Biochemist: The target is 3-dehydroquinate dehydratase 1, with this sequence: MSNIIIVINGPNLNMLGKREPGIYGGKTLKDIENDCVNAGADLGFSVEFRQSNHEGVLVDWLHEAGERAAGVVINPGAYSHTSIALHDAIRAISTPVVEVHISNIHAREEFRHKSMVSPAAKGMICGFGPYGYVMALHALKNITA

The starting design is an 81-residue minibinder: GENKPYDILNKNEGVLAIIMDADEELAEALMELVKKFGFKALVELLASEEAEKIFEEGGEDFNKKMKEFAKKFMKELEKKQ

Modelled complex:
């Protein structure tokens, strides 16, 4: 049985906390990776943490997760709102996928209010800042138990 | 679905949306709940009548009220153990 969780981050998330620290204390994506690895280990998971600005790379990683991972946490960035490709990739695999967003996307621009990803996923967690990732790991523990 | 901060989707279709504009203190309190009582406890808290009232009221005190409710909710769970 796989204990691997792949945490996938979409475009621009590599810039988190590097230029102008936000309301979440300036955590970088590396800080979030460390949080996920540590929380994952406590839950019995081996966390692999990735980021790409390229939609096709995110699709390929979802396909890979379908073959070798117990679950996926995905923050698709802007592709959440536009990507039928990510939607279809998630539907093509049996691996549970939980979507996360650091901010409350429903308090932002109207074009961010819809996710193409969440209807294909097991659920969505948004607006909890970096804690949303760890909450998603706990959700996957509940789903995979 | 609705584009509200707490739109929770039908679990029977495998979709659960947890949407909140949480400050760091509220997020920490909810994470403490999850660590101690599991993810299901967070779902139960957010689906409760009390949480629904806090979401409907909204406003500047949303984070404070939700944090206080989460702490109360945890105390009640501890009594049932």
């Amino acid at each position: 049985m796989s204990n691997i969780i792949i945490v996938i981050n979409g475009p621009n998330l590599n810039m988190l906390g590097k230029r102008e620290p936000g309301i979440y204390g300036g955590k970088t994506l590396k800080d979030i990776e460390n949080d996920c690895v540590n929380a994952g280990a406590d839950l019995g998971f081996s966390v692999e943490f990735r980021q790409s600005n390229h939609e096709g790379v995110l699709v390929d990683w979802l396909h890979e997760a379908g073959e070798r991972a117990a679950g996926v946490v995905i923050n698709p960035g802007a592709y959440s709102h536009t990507s039928i490709a990510l939607h279809d990739a998630i539907r093509a695999i049996s691996t549970p996928v939980v979507e996360v967003h650091i901010s409350n996307i429903h308090a932002r621009e109207e074009f961010r209010h819809k996710s193409m990803v969440s209807p294909a996923a097991k659920g969505m967690i948004c607006g909890f800042g970096p804690y949303g990732y760890v909450m998603a790991l706990h959700a996957l523990k509940n789903i995979t138990a | 679905g609705e584009n509200k901060p707490y739109d929770i989707l039908n679990k029977n279709e495998g979709v659960l949306a947890i949407i909140m504009d949480a400050d760091e203190e509220l997020a920490e309190a909810l994470m403490e709940l999850v660590k101690k009582f599991g993810f299901k406890a967070l779902v139960e808290l957010l689906a409760s009548e009390e949480a629904e009232k806090i979401f409907e009221e909204g406003g500047e005190d949303f984070n404070k009220k939700m944090k206080e409710f989460a702490k109360k909710f945890m105390k009640e769970l501890e009594k049932k153990q």

How does it sit on the target?

Structural biologist: Every structure and every verdict on binding here comes from prediction, not measurement. The binder's second strand and the following loop run along a target strand, with Leu16, Ile18, Met20 and Ala22 making backbone hydrogen bonds to the target's stretch from Lys122 to Gly127. The binder's first helix covers target Phe128, Tyr131, Val134, Met135 and His138, while Phe39, in its second helix, meets target Ile125, His138 and Ala139.

Biochemist: What does Ile19Val do in the binder's second strand?

Structural biologist: It is computed to be neutral, so the starting design stays. Isoleucine touches target His106, Met124 and Cys126, whereas the shorter valine reaches only Cys126. Binder Asp21 also loses target Asn104. Those contacts seem dispensable here.

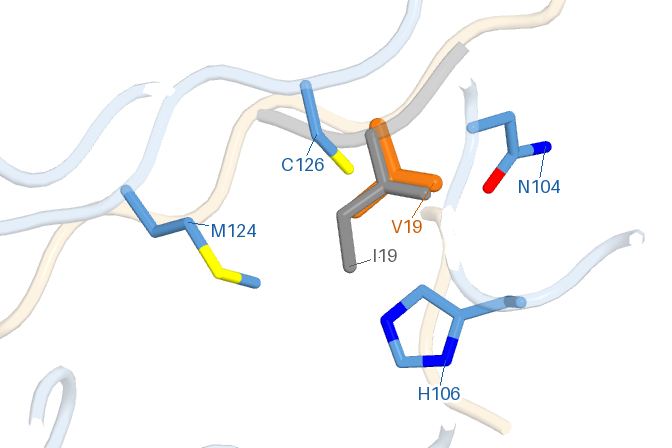
Ile19Val beside target Asn104, His106, Met124 and Cys126, with the old side chain gray, the new one orange and target residues blue. These views use one predicted model apiece and draw its polar contacts as dashes; the discussion ignores those that don't recur across predictions.

Biochemist: And Asn3Arg, in the binder's opening loop?

Structural biologist: No real change is computed, and it is not kept. Asparagine has no stable partner, and arginine only grazes target His106. Elsewhere, binder Leu16 loses its hydrogen bond to target Lys122 and some packing slips, without evident cost.

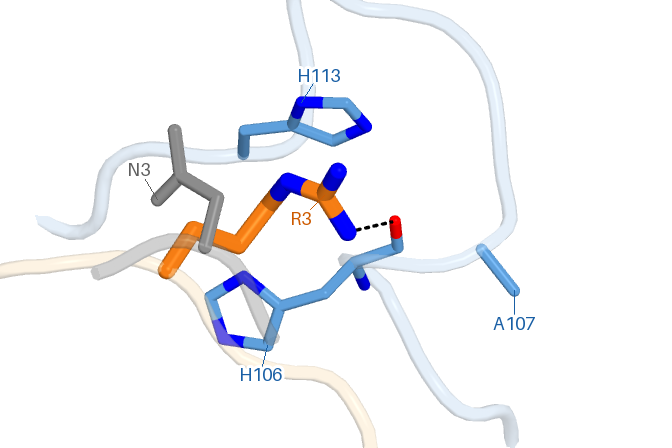
Asn3Arg with target His106, Ala107 and His113.

Biochemist: What about Ile18Phe + Met20Phe?

Structural biologist: The pair is computed to be unfavorable and is dropped. The original residues, in the second strand and the loop after it, bond to the target backbone and lean on target Phe128. The variant cannot be placed reliably. Two rigid rings may crowd the strand pairing, but neither is tested alone.

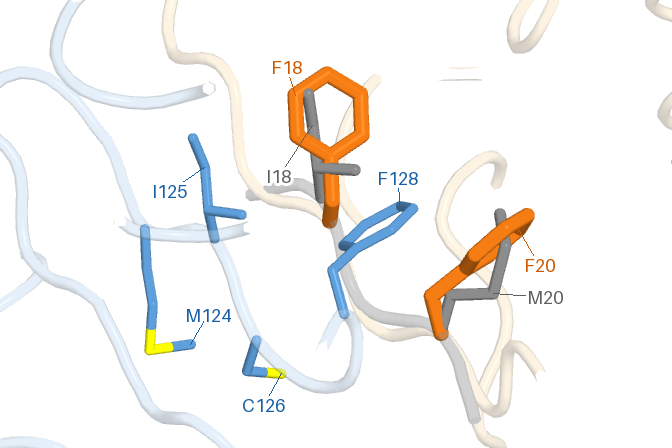
Ile18Phe + Met20Phe with target Met124, Ile125, Cys126 and Phe128.

Biochemist: How does Val34Ile fare in the first helix?

Structural biologist: It is computed to be favorable, giving the best design so far. Valine touches target His138; isoleucine keeps that and reaches target Met135, although binder Met31 lets go of His138. The extra carbon probably fills nonpolar space against the target helix.

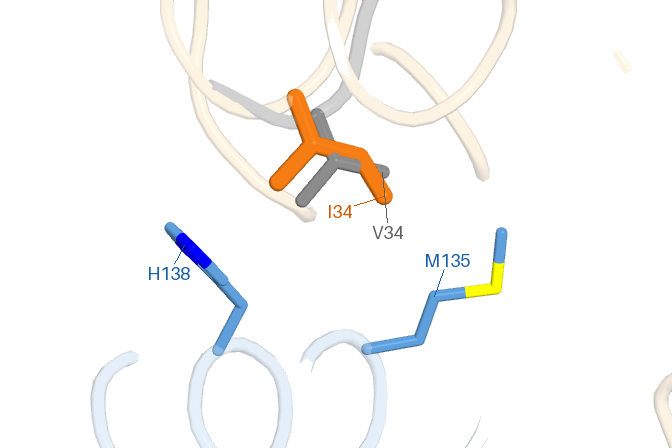
Val34Ile with target Met135 and His138.

Biochemist: With Ile34 in place, what does Phe39Leu do?

Structural biologist: That mutation is computed to be strongly unfavorable, so Phe39 stays. Its ring rests against target His138 and Ala139, and with leucine there is no dependable binding arrangement. Leucine is hydrophobic too, which suggests that the ring's size or flat shape matters.

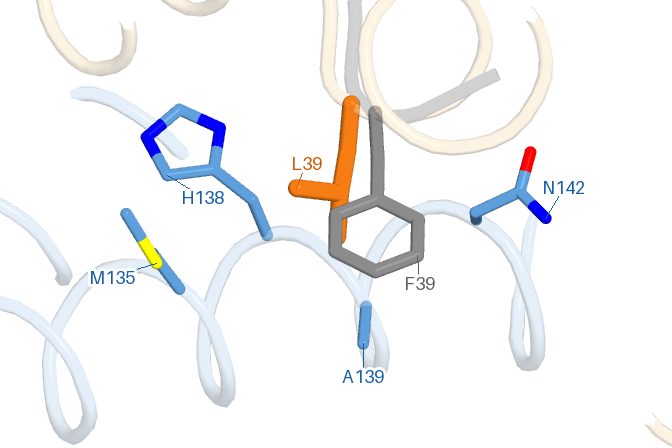
Phe39Leu, overlaid on the earlier design's pose, with target Met135, His138, Ala139 and Asn142.

Biochemist: What comes of Val15Gln + Ala27Ile + Lys40Thr?

Structural biologist: Together they are computed to be unfavorable, and none is kept. On the binder's strand, Val15 only skims the target, while glutamine hydrogen-bonds to the backbone of target Ser118, Pro119 and Ala121. In the second helix, Thr40 turns a faint touch on target Asn142 into a hydrogen bond. In the first, Ile27 adds target Phe128 to alanine's contact with Tyr131. However, binder Glu28 loses its hydrogen bond and packing with Tyr131, which may outweigh the gains.

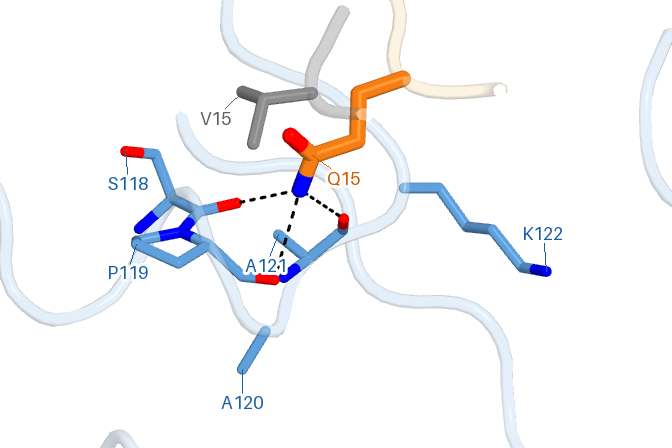
Val15Gln with target Ser118, Pro119, Ala121 and Lys122.

Biochemist: And Phe39Ser?

Structural biologist: Serine is computed to be highly unfavorable and is discarded. The variant's placement is uncertain, but a small polar side chain presumably cannot cover target His138 and Ala139 as the ring does.

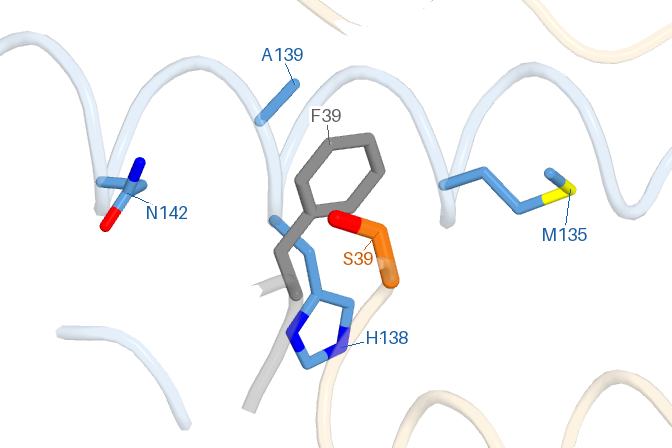
Phe39Ser with target Met135, His138, Ala139 and Asn142.

Biochemist: What about Phe39Tyr?

Structural biologist: It is computed to be unfavorable, though less so than leucine or serine, and phenylalanine remains. Tyrosine keeps target His138 and Ala139 and adds Asn142, which binder Lys40 now also meets. The contacts don't explain the decline; perhaps the hydroxyl is costly to bury.

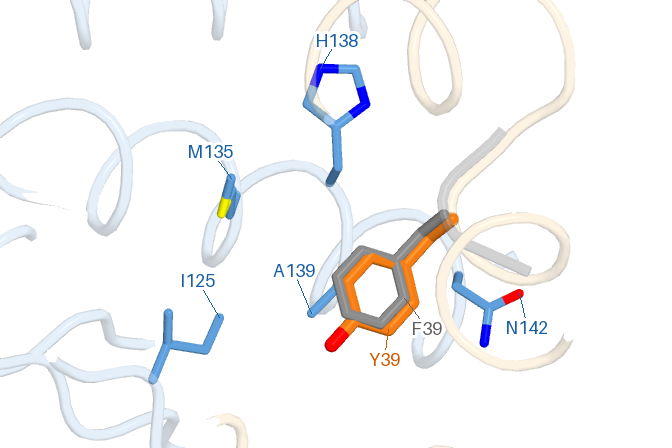
Phe39Tyr with target Ile125, His138, Ala139 and Asn142.

Biochemist: How does Glu24Asp + Phe39Leu come out?

Structural biologist: This variant is computed to be very unfavorable and is set aside. Binder Glu24, in the first helix, only brushes target Tyr24 and Tyr131 beforehand, and no trustworthy pose emerges afterward. Phe39Leu alone does similar damage, so the aspartate's effect cannot be read.

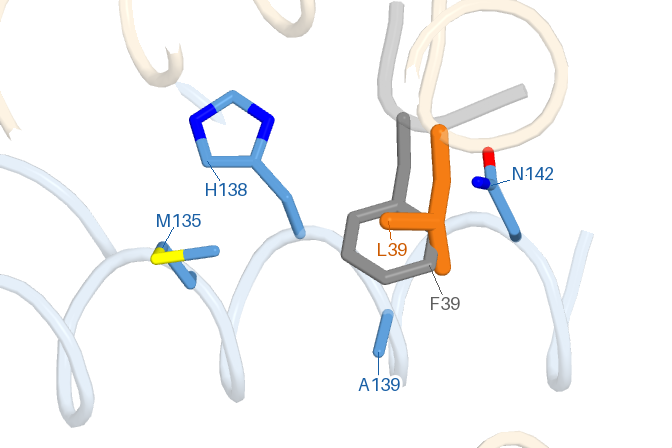
Phe39Leu in the double variant, with target Met135, His138, Ala139 and Asn142.

Biochemist: What does Asp23Pro do, in the loop before the first helix?

Structural biologist: Proline there is computed to be unfavorable, so aspartate stays. Only a glancing contact with target Tyr24 disappears, which explains little. Proline may restrict the loop or remove an aspartate cap from the helix.

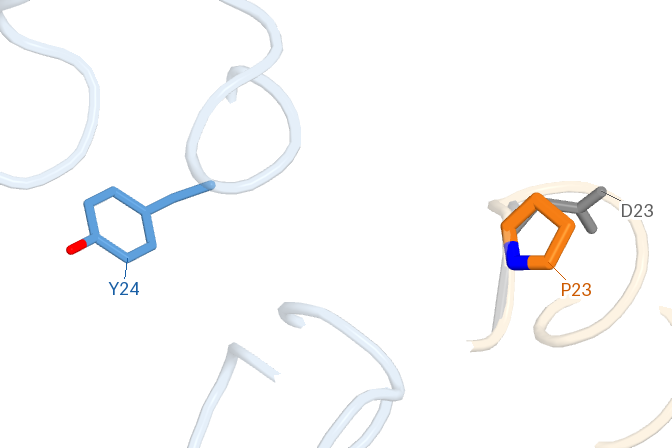
Asp23Pro with target Tyr24.

Biochemist: And Leu16Phe, in the second strand?

Structural biologist: It is computed to be strongly favorable, and this becomes the best design so far. Leucine offers a backbone hydrogen bond to target Met124. Phenylalanine retains it, regains the one to target Lys122, and nestles against target Val98, Lys122, Gly123, Met124, Ile125 and Ala139. Binder Glu24 also settles onto target Tyr131. The ring appears to fill a largely hydrophobic hollow between the target's strands and helix.

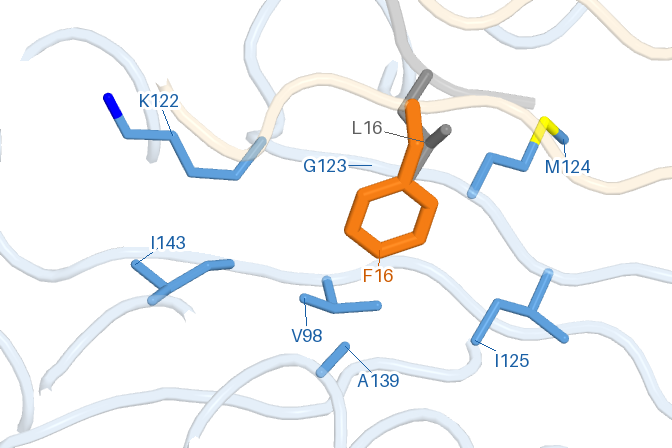
Leu16Phe with target Val98, Lys122, Gly123, Met124, Ile125 and Ala139.

Biochemist: From there, what about Glu2Val + Ala27Phe + Met31Val?

Structural biologist: The combination is computed to be strongly unfavorable and is not carried forward. Binder Glu2, in the opening loop, has no lasting contact, but Ala27 lies against target Tyr131, and Met31 spans target Tyr131, Val134 and Met135. The variant has no reliable placement. A ring at 27 might crowd this helix face while valine at 31 leaves a gap, though the effects cannot be separated.

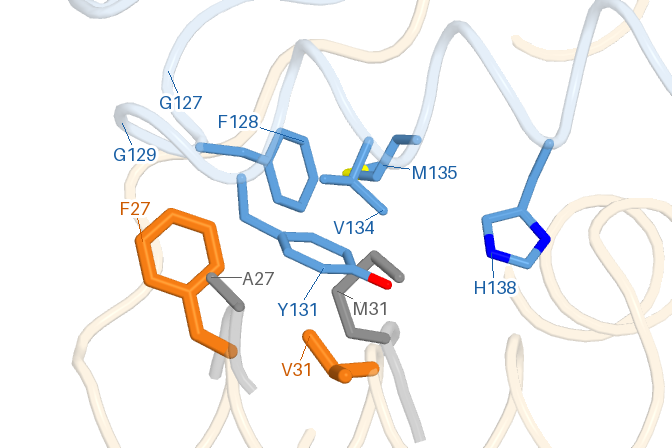
Ala27Phe + Met31Val with target Phe128, Tyr131, Val134 and Met135.

Biochemist: What does Phe39Leu do now that the binder has Phe16?

Structural biologist: Again it is computed to be highly unfavorable, and Phe39 is retained. Here the ring contacts target Ile125, His138 and Ala139, and leucine leaves the pose uncertain. Phe16 apparently cannot stand in for it.

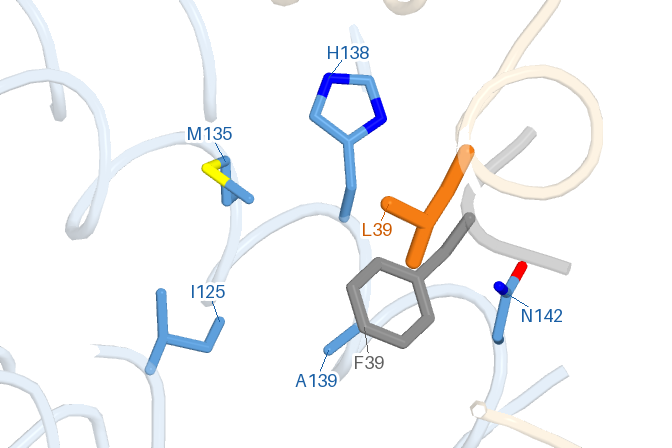
Phe39Leu with target Ile125, Met135, His138 and Ala139.

Biochemist: And Ala17Trp + Asp21Thr + Ile34Ser?

Structural biologist: These are computed to be very unfavorable together, and all are dropped. Beforehand, binder Ala17 grazes target Met124 from the strand, loop residue Asp21 touches target Asn104, and Ile34 covers target Met135 and His138. Afterward, no pose is convincing. Lost hydrophobic packing at 34 or excess bulk at 17 is plausible, but no mutation is isolated.

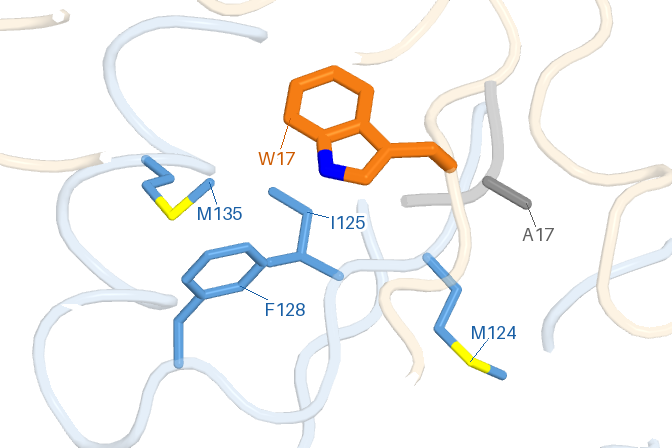
Ala17Trp with target Met124, Ile125, Phe128 and Met135.

Biochemist: What happens with the reversal Ile34Val?

Structural biologist: Going back is computed to be unfavorable, so isoleucine stays. Valine holds target His138 but loses Met135, and binder Glu24 comes off target Tyr131. That supports the idea that reaching Met135 is useful.

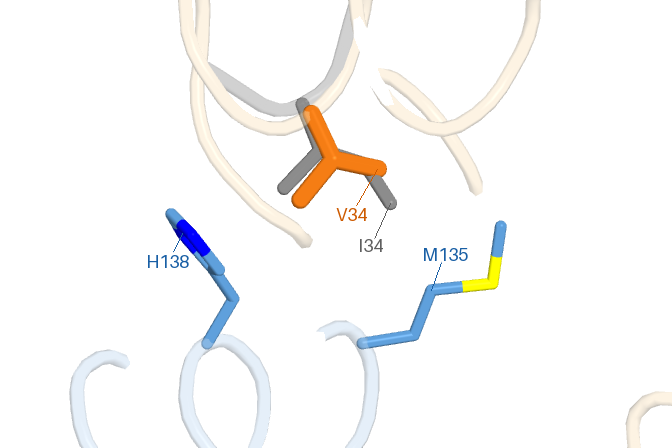
Ile34Val with target Met135 and His138.

Biochemist: How about Lys4Tyr, in the opening loop?

Structural biologist: Its effect is computed to be neutral, leaving the best design so far unchanged. Lysine has no consistent partner, while tyrosine lies against target His106. That added contact seems to be worth little alone.

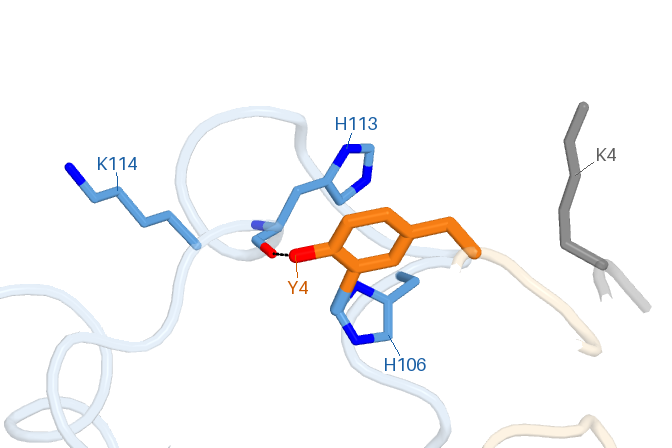
Lys4Tyr, with the old binder overlaid on the new pose, beside target His106, His113 and Lys114.

Biochemist: And Lys4Tyr + Val15Thr + Ala17Arg?

Structural biologist: This set is computed to be favorable, and all three enter the best design so far. Tyr4 only brushes target His106. On the strand, Thr15 rests on target Lys122 and Arg17 on target Met124, where valine and alanine scarcely reach. The long arginine also hydrogen-bonds to target Ser118. Since Lys4Tyr alone is neutral, the strand mutations may matter more, but neither can be singled out.

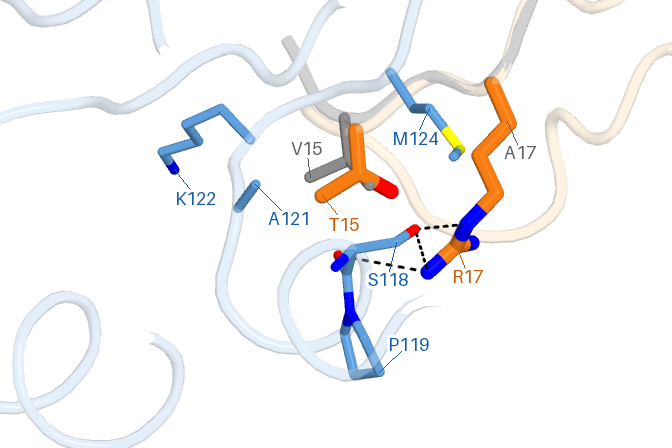
Val15Thr + Ala17Arg with target Ser118, Lys122 and Met124.

Biochemist: What does Asp7Ala + Ile19Val do?

Structural biologist: The pair is computed to be favorable and is kept. Position 7, in the binder's first strand, has no persistent target contact either way. Val19 keeps target Cys126 and gives up His106, while binder Glu13 gains a backbone hydrogen bond to target Lys122. Ile19Val is neutral in the starting design, so the gain could reflect Asp7Ala, the pairing or the changed background; the contacts don't settle it.

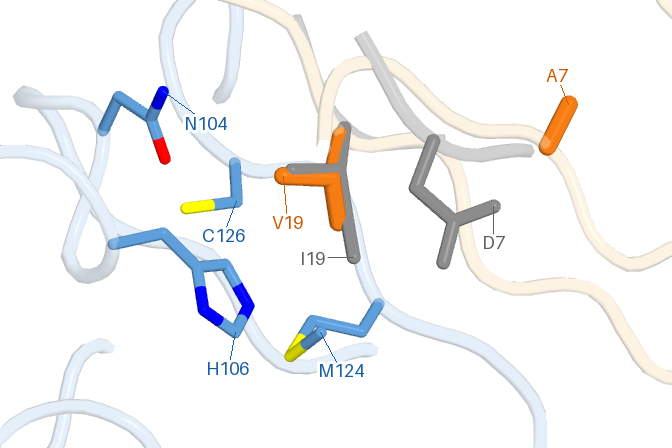
Asp7Ala + Ile19Val with target Asn104, His106, Met124 and Cys126.

Biochemist: Which design is best overall?

Structural biologist: The one carrying Lys4Tyr + Asp7Ala + Val15Thr + Leu16Phe + Ala17Arg + Ile19Val + Val34Ile: GENYPYAILNKNEGTFRIVMDADEELAEALMELIKKFGFKALVELLASEEAEKIFEEGGEDFNKKMKEFAKKFMKELEKKQ

It is computed to be far more favorable than the start, with a confidently modelled interface.

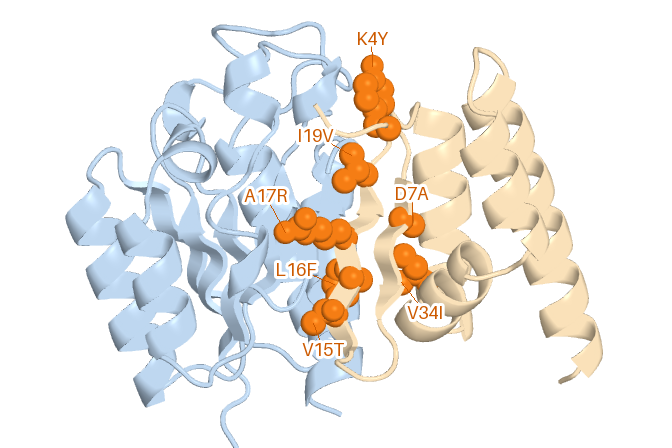
The whole final complex, with the target pale blue, the binder pale orange and side chains that differ from the start as orange spheres.

Biochemist: So what does this target want from a binder?

Structural biologist: The predictions favor backbone pairing along target Lys122 to Gly127, supported by well-fitted hydrophobic side chains. On the binder, that means phenylalanine at 16, reaching target Val98, Ile125 and Ala139; phenylalanine at 39, against target His138 and Ala139; and isoleucine at 34, reaching target Met135. Binder Thr15 and Arg17 are favored as part of a group, and position 19 accepts isoleucine or valine. The best design also retains Ile18 and Met20 on target Phe128, and Ala27, Glu28 and Met31 around target Tyr131.

The predictions disfavor leucine or serine at binder position 39, and less sharply tyrosine there or proline at 23. Bulkier residues at 18, 20 and 27, tryptophan at 17, valine at 31 and serine at 34 also call for caution, although they appear only in combinations. Additional contacts alone do not assure better predicted binding; the clearest gains come from slightly larger hydrophobic side chains where the target seems to have room for them.